# Reshaping a nanobody against a Brevibacterium DUF6968 protein

A phenylalanine on a helix marks the site where this nanobody is modelled against its target, a DUF6968 family protein from Brevibacterium aurantiacum. Around it lie aliphatic side chains and a few charged ones. All structures and binding effects described here are calculated, and none is measured.

Target sequence, possibly a single domain: MFTHIFYSHFHGASVRVSMDRPQQQHDGDYYCTVNIQCAKAEVDTSMNAYGVDPFQAIEAAVTIARAQMKHMDPELIVS

Starting nanobody: QVQLQESGGGLVQAGGSLRLSCAASGTTLSRSIAGWYRQAPGKEREFVATIWNDGSTNYADSVKGRFTISRDNAKNTVYLQMNSLKPEDTAVYYCAVLDLYRGVNTYWGQGTQVTVSS

Co-folded model of the target and the binder:
């Protein structure tokens, strides 16, 4: 699991972004789950990213995680 | 700039062993997800192994029990120990790195040839 915590000035609270290791689906494809949590803002959202192999699923998950960080703090610069 | 330098490829007889290395610069492997892919002539690139920033690993079924991915954070280097090599393992092997703090792009090495003779 990868975990990143940052402060959102928009919500006035800490936000936890997590990404699980790839898991295999029945069809042989892989998925990674991205979770966004901010208890004070009552946010607890999960999204899956998919790929034909573990590393491809990871790439998609990082893309989602960075978009979610930007959503939780629009002034956050994520390079 | 991120650069990945692969080494350790070569010609080996079936049943033999090789150890591939991937030295990284411009990125930090201890916060990255790293892996190995391979591509044989006329085939699509195939996943081989990954190592996560927490040290956990994933392997393709075709290499489980024979290949081991590892990392030395002090040397900023990823390794692939390949044992019990088969002719089917013949391919160009590529190192791949995703730095979780640099963006969404995967960085690739130039490749190193592994040839397993029967």

Numbering runs sequentially along each chain, with no antibody scheme. At the start, the target's Phe55 is surrounded by the binder's Tyr37, Thr50, Ala96, Leu98 and Thr106. Each trial is compared with the best design so far, called the reference, and swaps always refer to the binder.

Trial 1. W52I and L100Y replace a CDR2 tryptophan lying across target Met19 to Pro22 and Ile58, and a CDR3 leucine touching target Phe2. The variant is predicted to bind worse and cannot be placed reliably. Isoleucine probably cannot cover the indole's broad footprint, though either swap could be responsible.

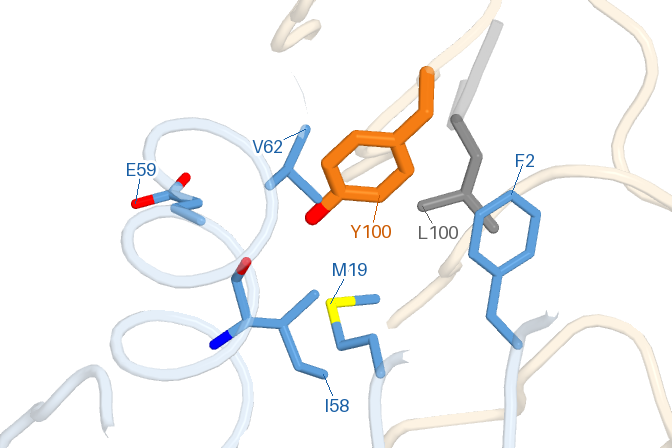
L100Y is overlaid on the earlier pose near target Phe2 and Met19, with the old side chain gray, the new one orange and target residues blue. These views use one predicted model apiece and draw its polar contacts as dashes; only those that persist from model to model count as bonds in the text.

Trial 2. L100R and V104D put charges where the binder touches target Phe2 and Val62, respectively. Computed binding goes down, and the pose is uncertain. Charge beside these nonpolar partners may be costly, but the swaps cannot be judged separately.

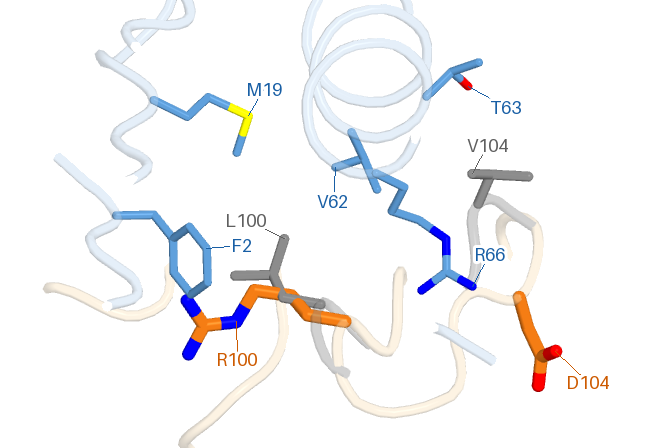
L100R and V104D are overlaid on the earlier pose among target Phe2, Val62 and Arg66.

Trial 3. L98I alters a CDR3 leucine nestled against target Phe55, Ile58, Glu59 and Val62, while L100F enlarges the neighbor of target Phe2. The calculation disfavors the pair and finds no dependable pose. Both swaps stay hydrophobic, which suggests that shape matters.

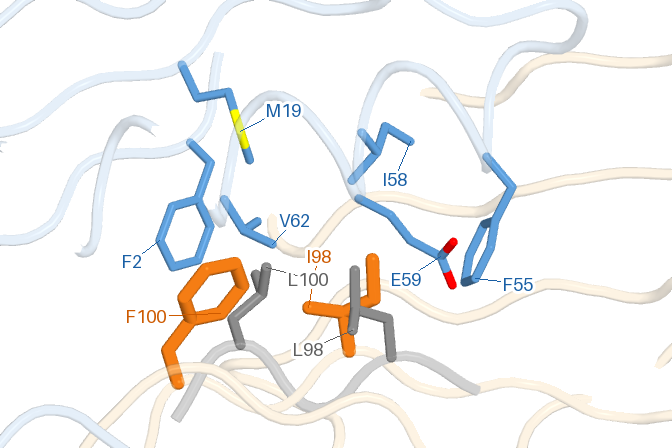
L98I and L100F are shown with target Phe2, Phe55, Ile58 and Val62.

Trial 4. I33F, D54N and T106S change a CDR1 contact with target Ile58, a hydrogen bond to the target's Met1 backbone, and a threonine that touches target Phe55 and bonds to Glu59. The result is inferior by the score. With no trustworthy placement, contacts cannot tell us why.

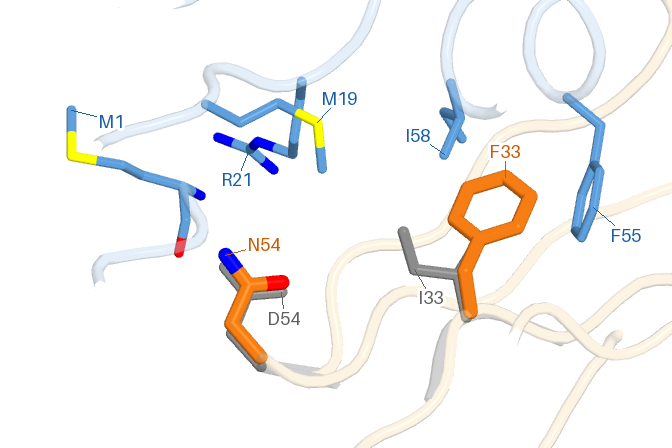
I33F and D54N are overlaid on the earlier pose near target Met1 and Ile58.

Trial 5. A34D and V97G change an alanine grazing target Phe55 and a valine with no consistent partner, and G103Y replaces a glycine bonded backbone to backbone with target Ser79. The modelled interaction gets weaker, with no settled pose. These drastic changes might disturb the nanobody's own structure.

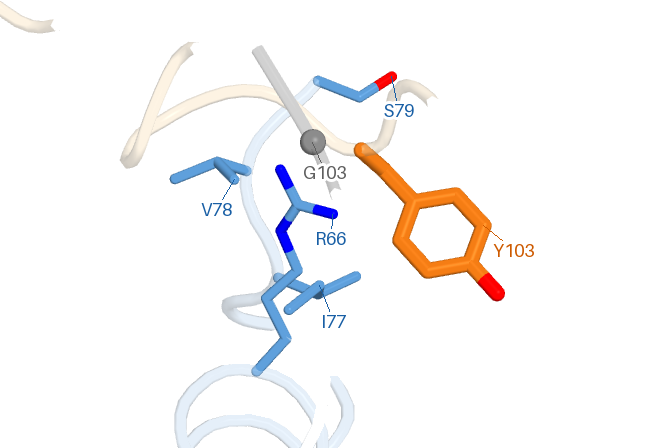
G103Y is shown near target Arg66, Val78 and Ser79.

Trial 6. L98S, L100F and G103N replace the leucine against the target's Phe55 helix, the leucine at target Phe2 and the glycine at target Ser79. Predicted binding is worse, and the placement is doubtful. Serine plausibly leaves too little nonpolar surface against the helix.

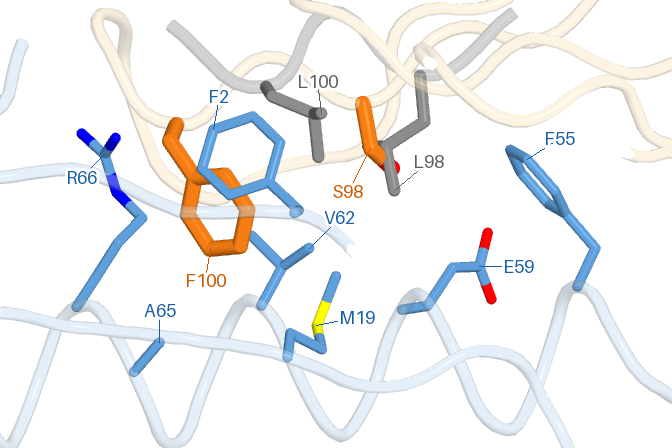
L100F and L98S are shown with target Phe2, Phe55 and Val62.

Trial 7. L100E and G103P revisit the contacts with target Phe2 and Ser79. This combination is disfavored by the calculation and lacks a reliable pose. Every replacement of binder Leu100 or Gly103 has lost, always alongside other swaps, hinting that the loop suits a leucine and a flexible glycine.

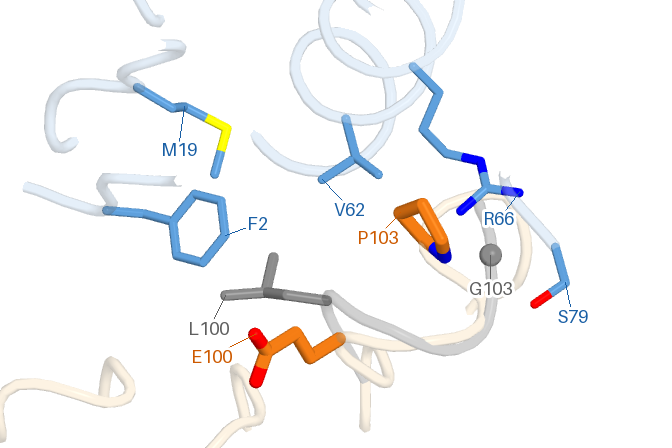
L100E and G103P are overlaid on the earlier pose near target Phe2 and Ser79.

Trial 8. G35V and A96V enlarge a glycine that skims target Phe55 and an alanine that rests on it, while S56L replaces a serine beside target Arg21. Computed binding falls, leaving the pose unresolved. Crowding around the phenylalanine is one possible cause.

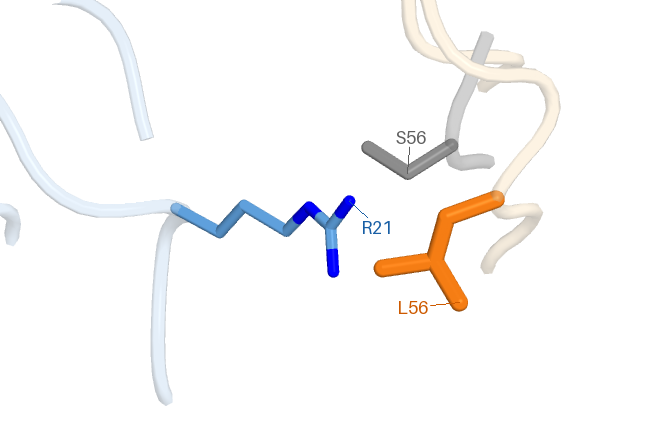
S56L is shown beside target Arg21.

Trial 9. T50Y and N53V change a CDR2 threonine touching target Phe55 and an asparagine just brushing target Phe2. The variant is superior by the score and becomes the reference. Binder Tyr50 reaches target Pro22 and Pro54 as well as Phe55, while binder Val53 has no steady partner. The hydrogen bonds to target Met1 and Ser79 disappear, so wider nonpolar coverage may outweigh them.

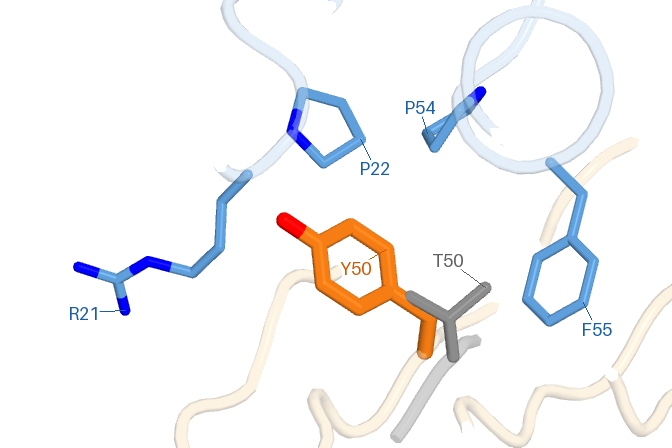
T50Y is shown with target Pro22, Pro54 and Phe55.

Trial 10. I33F, R102G and T106K replace an isoleucine now touching target Phe55 and Ile58, an arginine grazing target Ser79, and the threonine at target Phe55 and Glu59. The modelled interaction gets stronger, and all three are kept. Binder Phe33 extends to target Phe2, Met19 and Val62, the binder's Gly102 backbone bonds to target Arg66, and binder Lys106 forms a salt bridge with target Glu59. Binder Val104 and Tyr101 give up some packing. Better filling and charge pairing are both plausible contributors, although I33F lost in different company in trial 4.

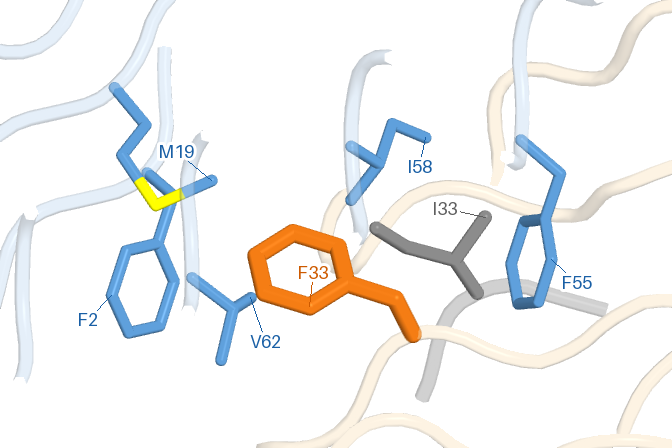
I33F is shown among target Phe2, Met19, Phe55, Ile58 and Val62.

Trial 11. F33N removes the ring from that hydrophobic cluster, and N105S shortens an asparagine that bonds to target Thr63 and touches Arg66. The design is predicted to bind much worse, with no credible pose. A small amide is probably a poor filler for the cluster, though the other swap may contribute.

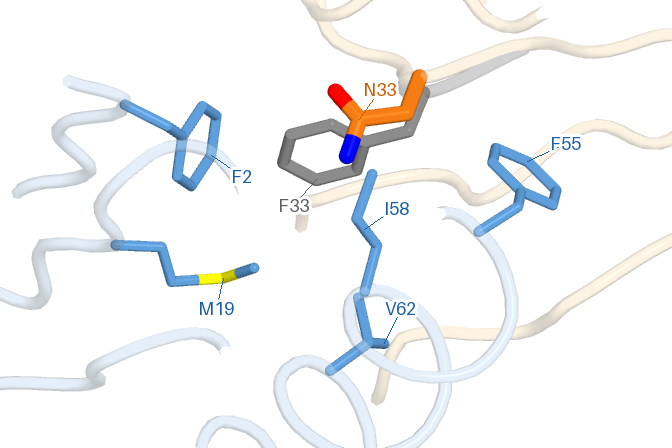
F33N is overlaid on the earlier pose among target Phe2, Met19 and Ile58.

Trial 12. L98I changes the leucine against target Phe55, Ile58, Glu59 and Val62, and V104D replaces a valine that now only skims target Arg66. Computed binding goes up, making this the reference. Binder Ile98 keeps the same partners, while the binder's Asp104 backbone and Asn105 gain hydrogen bonds to target Arg66. A nearby negative charge may suit that arginine, although no salt bridge appears. Both swaps lost earlier, when paired with Leu100 replacements in the starting binder, so context evidently matters.

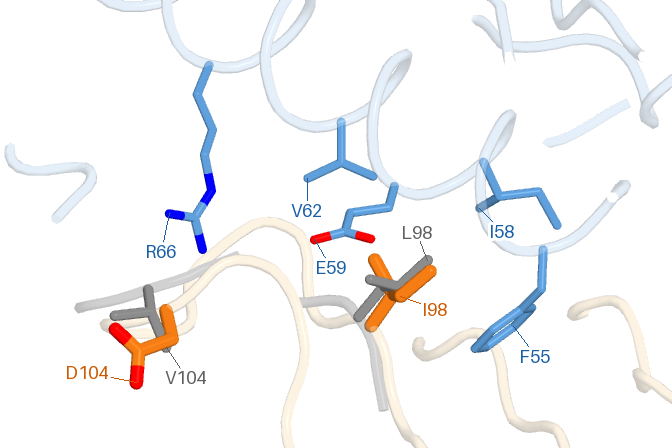
L98I and V104D are shown with target Phe55, Val62 and Arg66.

Trial 13. N58M replaces a CDR2 asparagine at the fringe of target Pro54, and I98E puts an acid into the contact with the Phe55 helix. The calculation strongly disfavors the variant and cannot place it with confidence. Glutamate would face nonpolar side chains and the target's own Glu59, a likely mismatch.

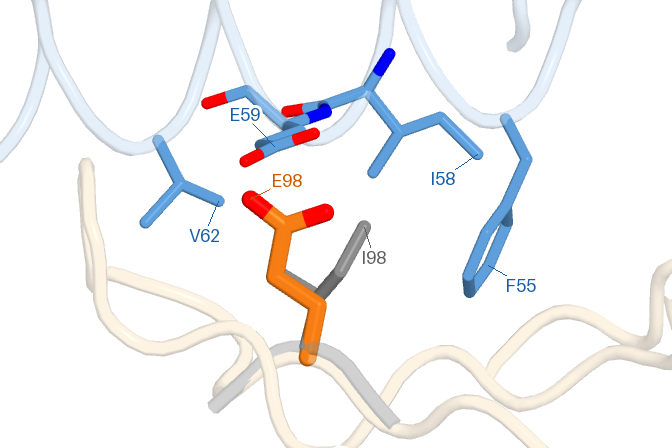
I98E is overlaid on the earlier pose beside target Phe55, Ile58, Glu59 and Val62.

Trial 14. Y50L replaces the ring touching target Pro22, Pro54, Phe55 and Ile58, while G102A adds a methyl where the backbone bonds to target Arg66. This pair is inferior by the score. The backbone bond survives and binder Asn58 settles against target Pro54, but binder Leu50 misses target Pro22. Uncovering that proline may be the cost.

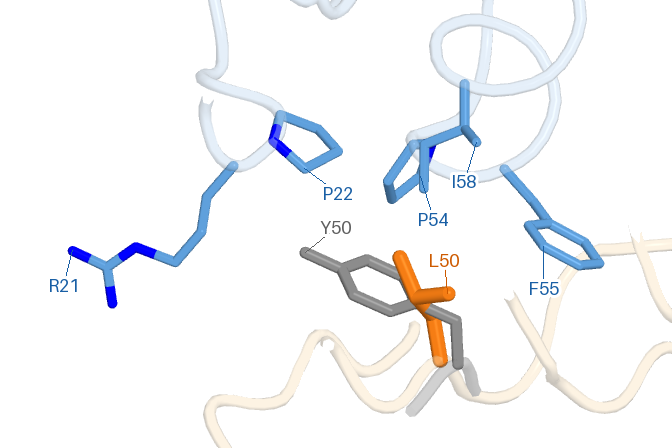
Y50L is shown with target Pro22, Pro54, Phe55 and Ile58.

Trial 15. Y50T returns that same tyrosine to threonine, and N58F replaces the asparagine at the edge of target Pro54. The calculation favors the pair, which becomes the reference. Binder Thr50 retains target Pro54 and Phe55, while binder Phe58 covers target Pro22, Tyr30 and Pro54. Binder Phe33 loses touch with target Phe55. The proline patch seems to welcome an aromatic ring from either position, consistent with trials 9 and 14.

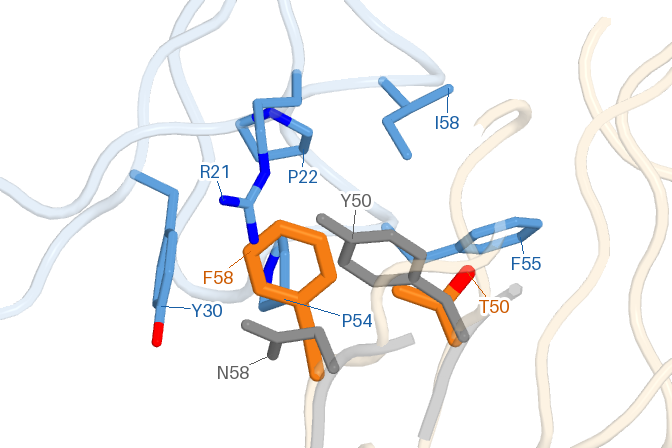
Y50T and N58F are shown with target Pro22, Tyr30, Pro54 and Phe55.

Trial 16. F58D removes the ring from that patch, I98L restores leucine against the Phe55 helix, and N105R replaces an asparagine bonded to target Thr63 and Arg66. Computed binding drops sharply. Binder Asp58 reaches only target Pro54, binder Leu98 misses target Val62, and binder Arg105 holds just a backbone bond to target Arg66. Binder Asp104 also loses its bond to that arginine. The damage appears to be spread across the interface.

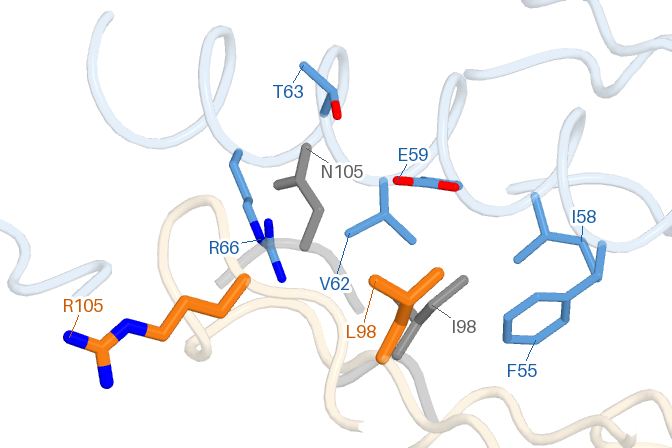
I98L and N105R are shown with target Val62, Thr63 and Arg66.

Trial 17. F58S shrinks the ring at target Pro22, Tyr30 and Pro54, and Y101R replaces a tyrosine that bonds to target His4 and touches Met69 and Val78. The modelled interaction weakens. Binder Ser58 only skims its patch, and binder Arg101 retains target His4 without the hydrogen bond. Lost aromatic coverage at both edges is the likely explanation.

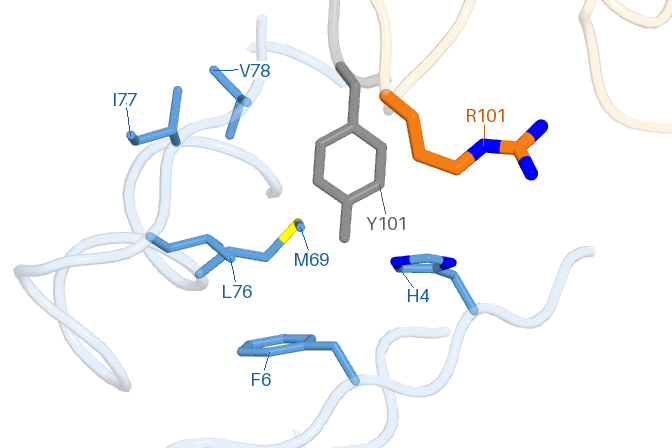
Y101R is shown with target His4, Met69 and Val78.

Trial 18. D54H changes an aspartate now just brushing target Arg21, and N105R again replaces the partner of target Thr63 and Arg66. The variant is far inferior by the score, and its pose is unreliable. Both trials containing N105R lose heavily, possibly because it brings positive charge near target Arg66, but neither isolates it.

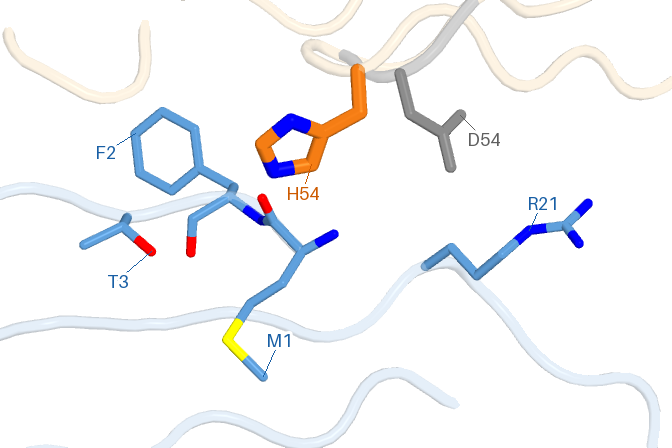
D54H is overlaid on the earlier pose near target Met1 and Arg21.

The best design overall comes from trial 15 and carries I33F, N53V, N58F, L98I, R102G, V104D and T106K. It is far superior to the start by the score, and its interface is predicted with confidence.

Final nanobody: QVQLQESGGGLVQAGGSLRLSCAASGTTLSRSFAGWYRQAPGKEREFVATIWVDGSTFYADSVKGRFTISRDNAKNTVYLQMNSLKPEDTAVYYCAVIDLYGGDNKYWGQGTQVTVSS

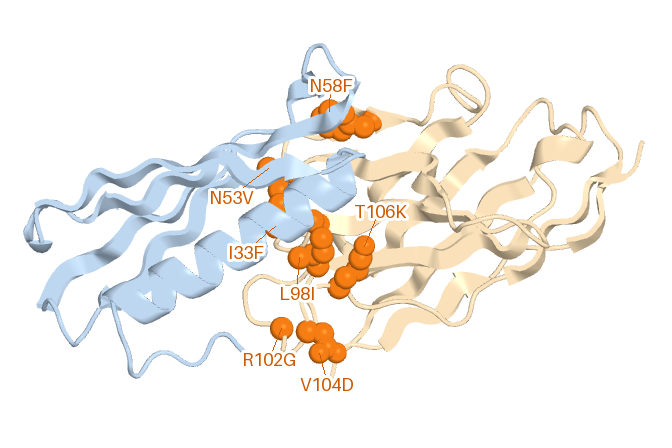
The final complex shows the target in pale blue, the binder in pale orange and side chains that differ from the start as orange spheres.

Since swaps always came in groups, what the predictions favor is best read as a pattern. The target's hydrophobic surface around Phe2, Met19, Phe55, Ile58 and Val62 suits binder Phe33, Trp52 and a branched aliphatic residue at 98, with Leu100 alongside. Binder Tyr37 and Phe47 cover target Asp53 and Phe55. A ring over target Pro22 and Pro54 is favored, best supplied here by binder Phe58 with Thr50, and binder Tyr101 covers target His4, Met69 and Val78.

At the polar edge, the predictions favor binder Lys106 opposite target Glu59, binder Asn105 at target Thr63, and a CDR3 with Gly102, Gly103 and Asp104 that offers backbone hydrogen bonds to target Arg66. They argue against polar residues at binder positions 33 and 98, small polar ones at 58, arginine at 101 or 105, replacing Trp52 or Leu100, and extra bulk at 35 and 96.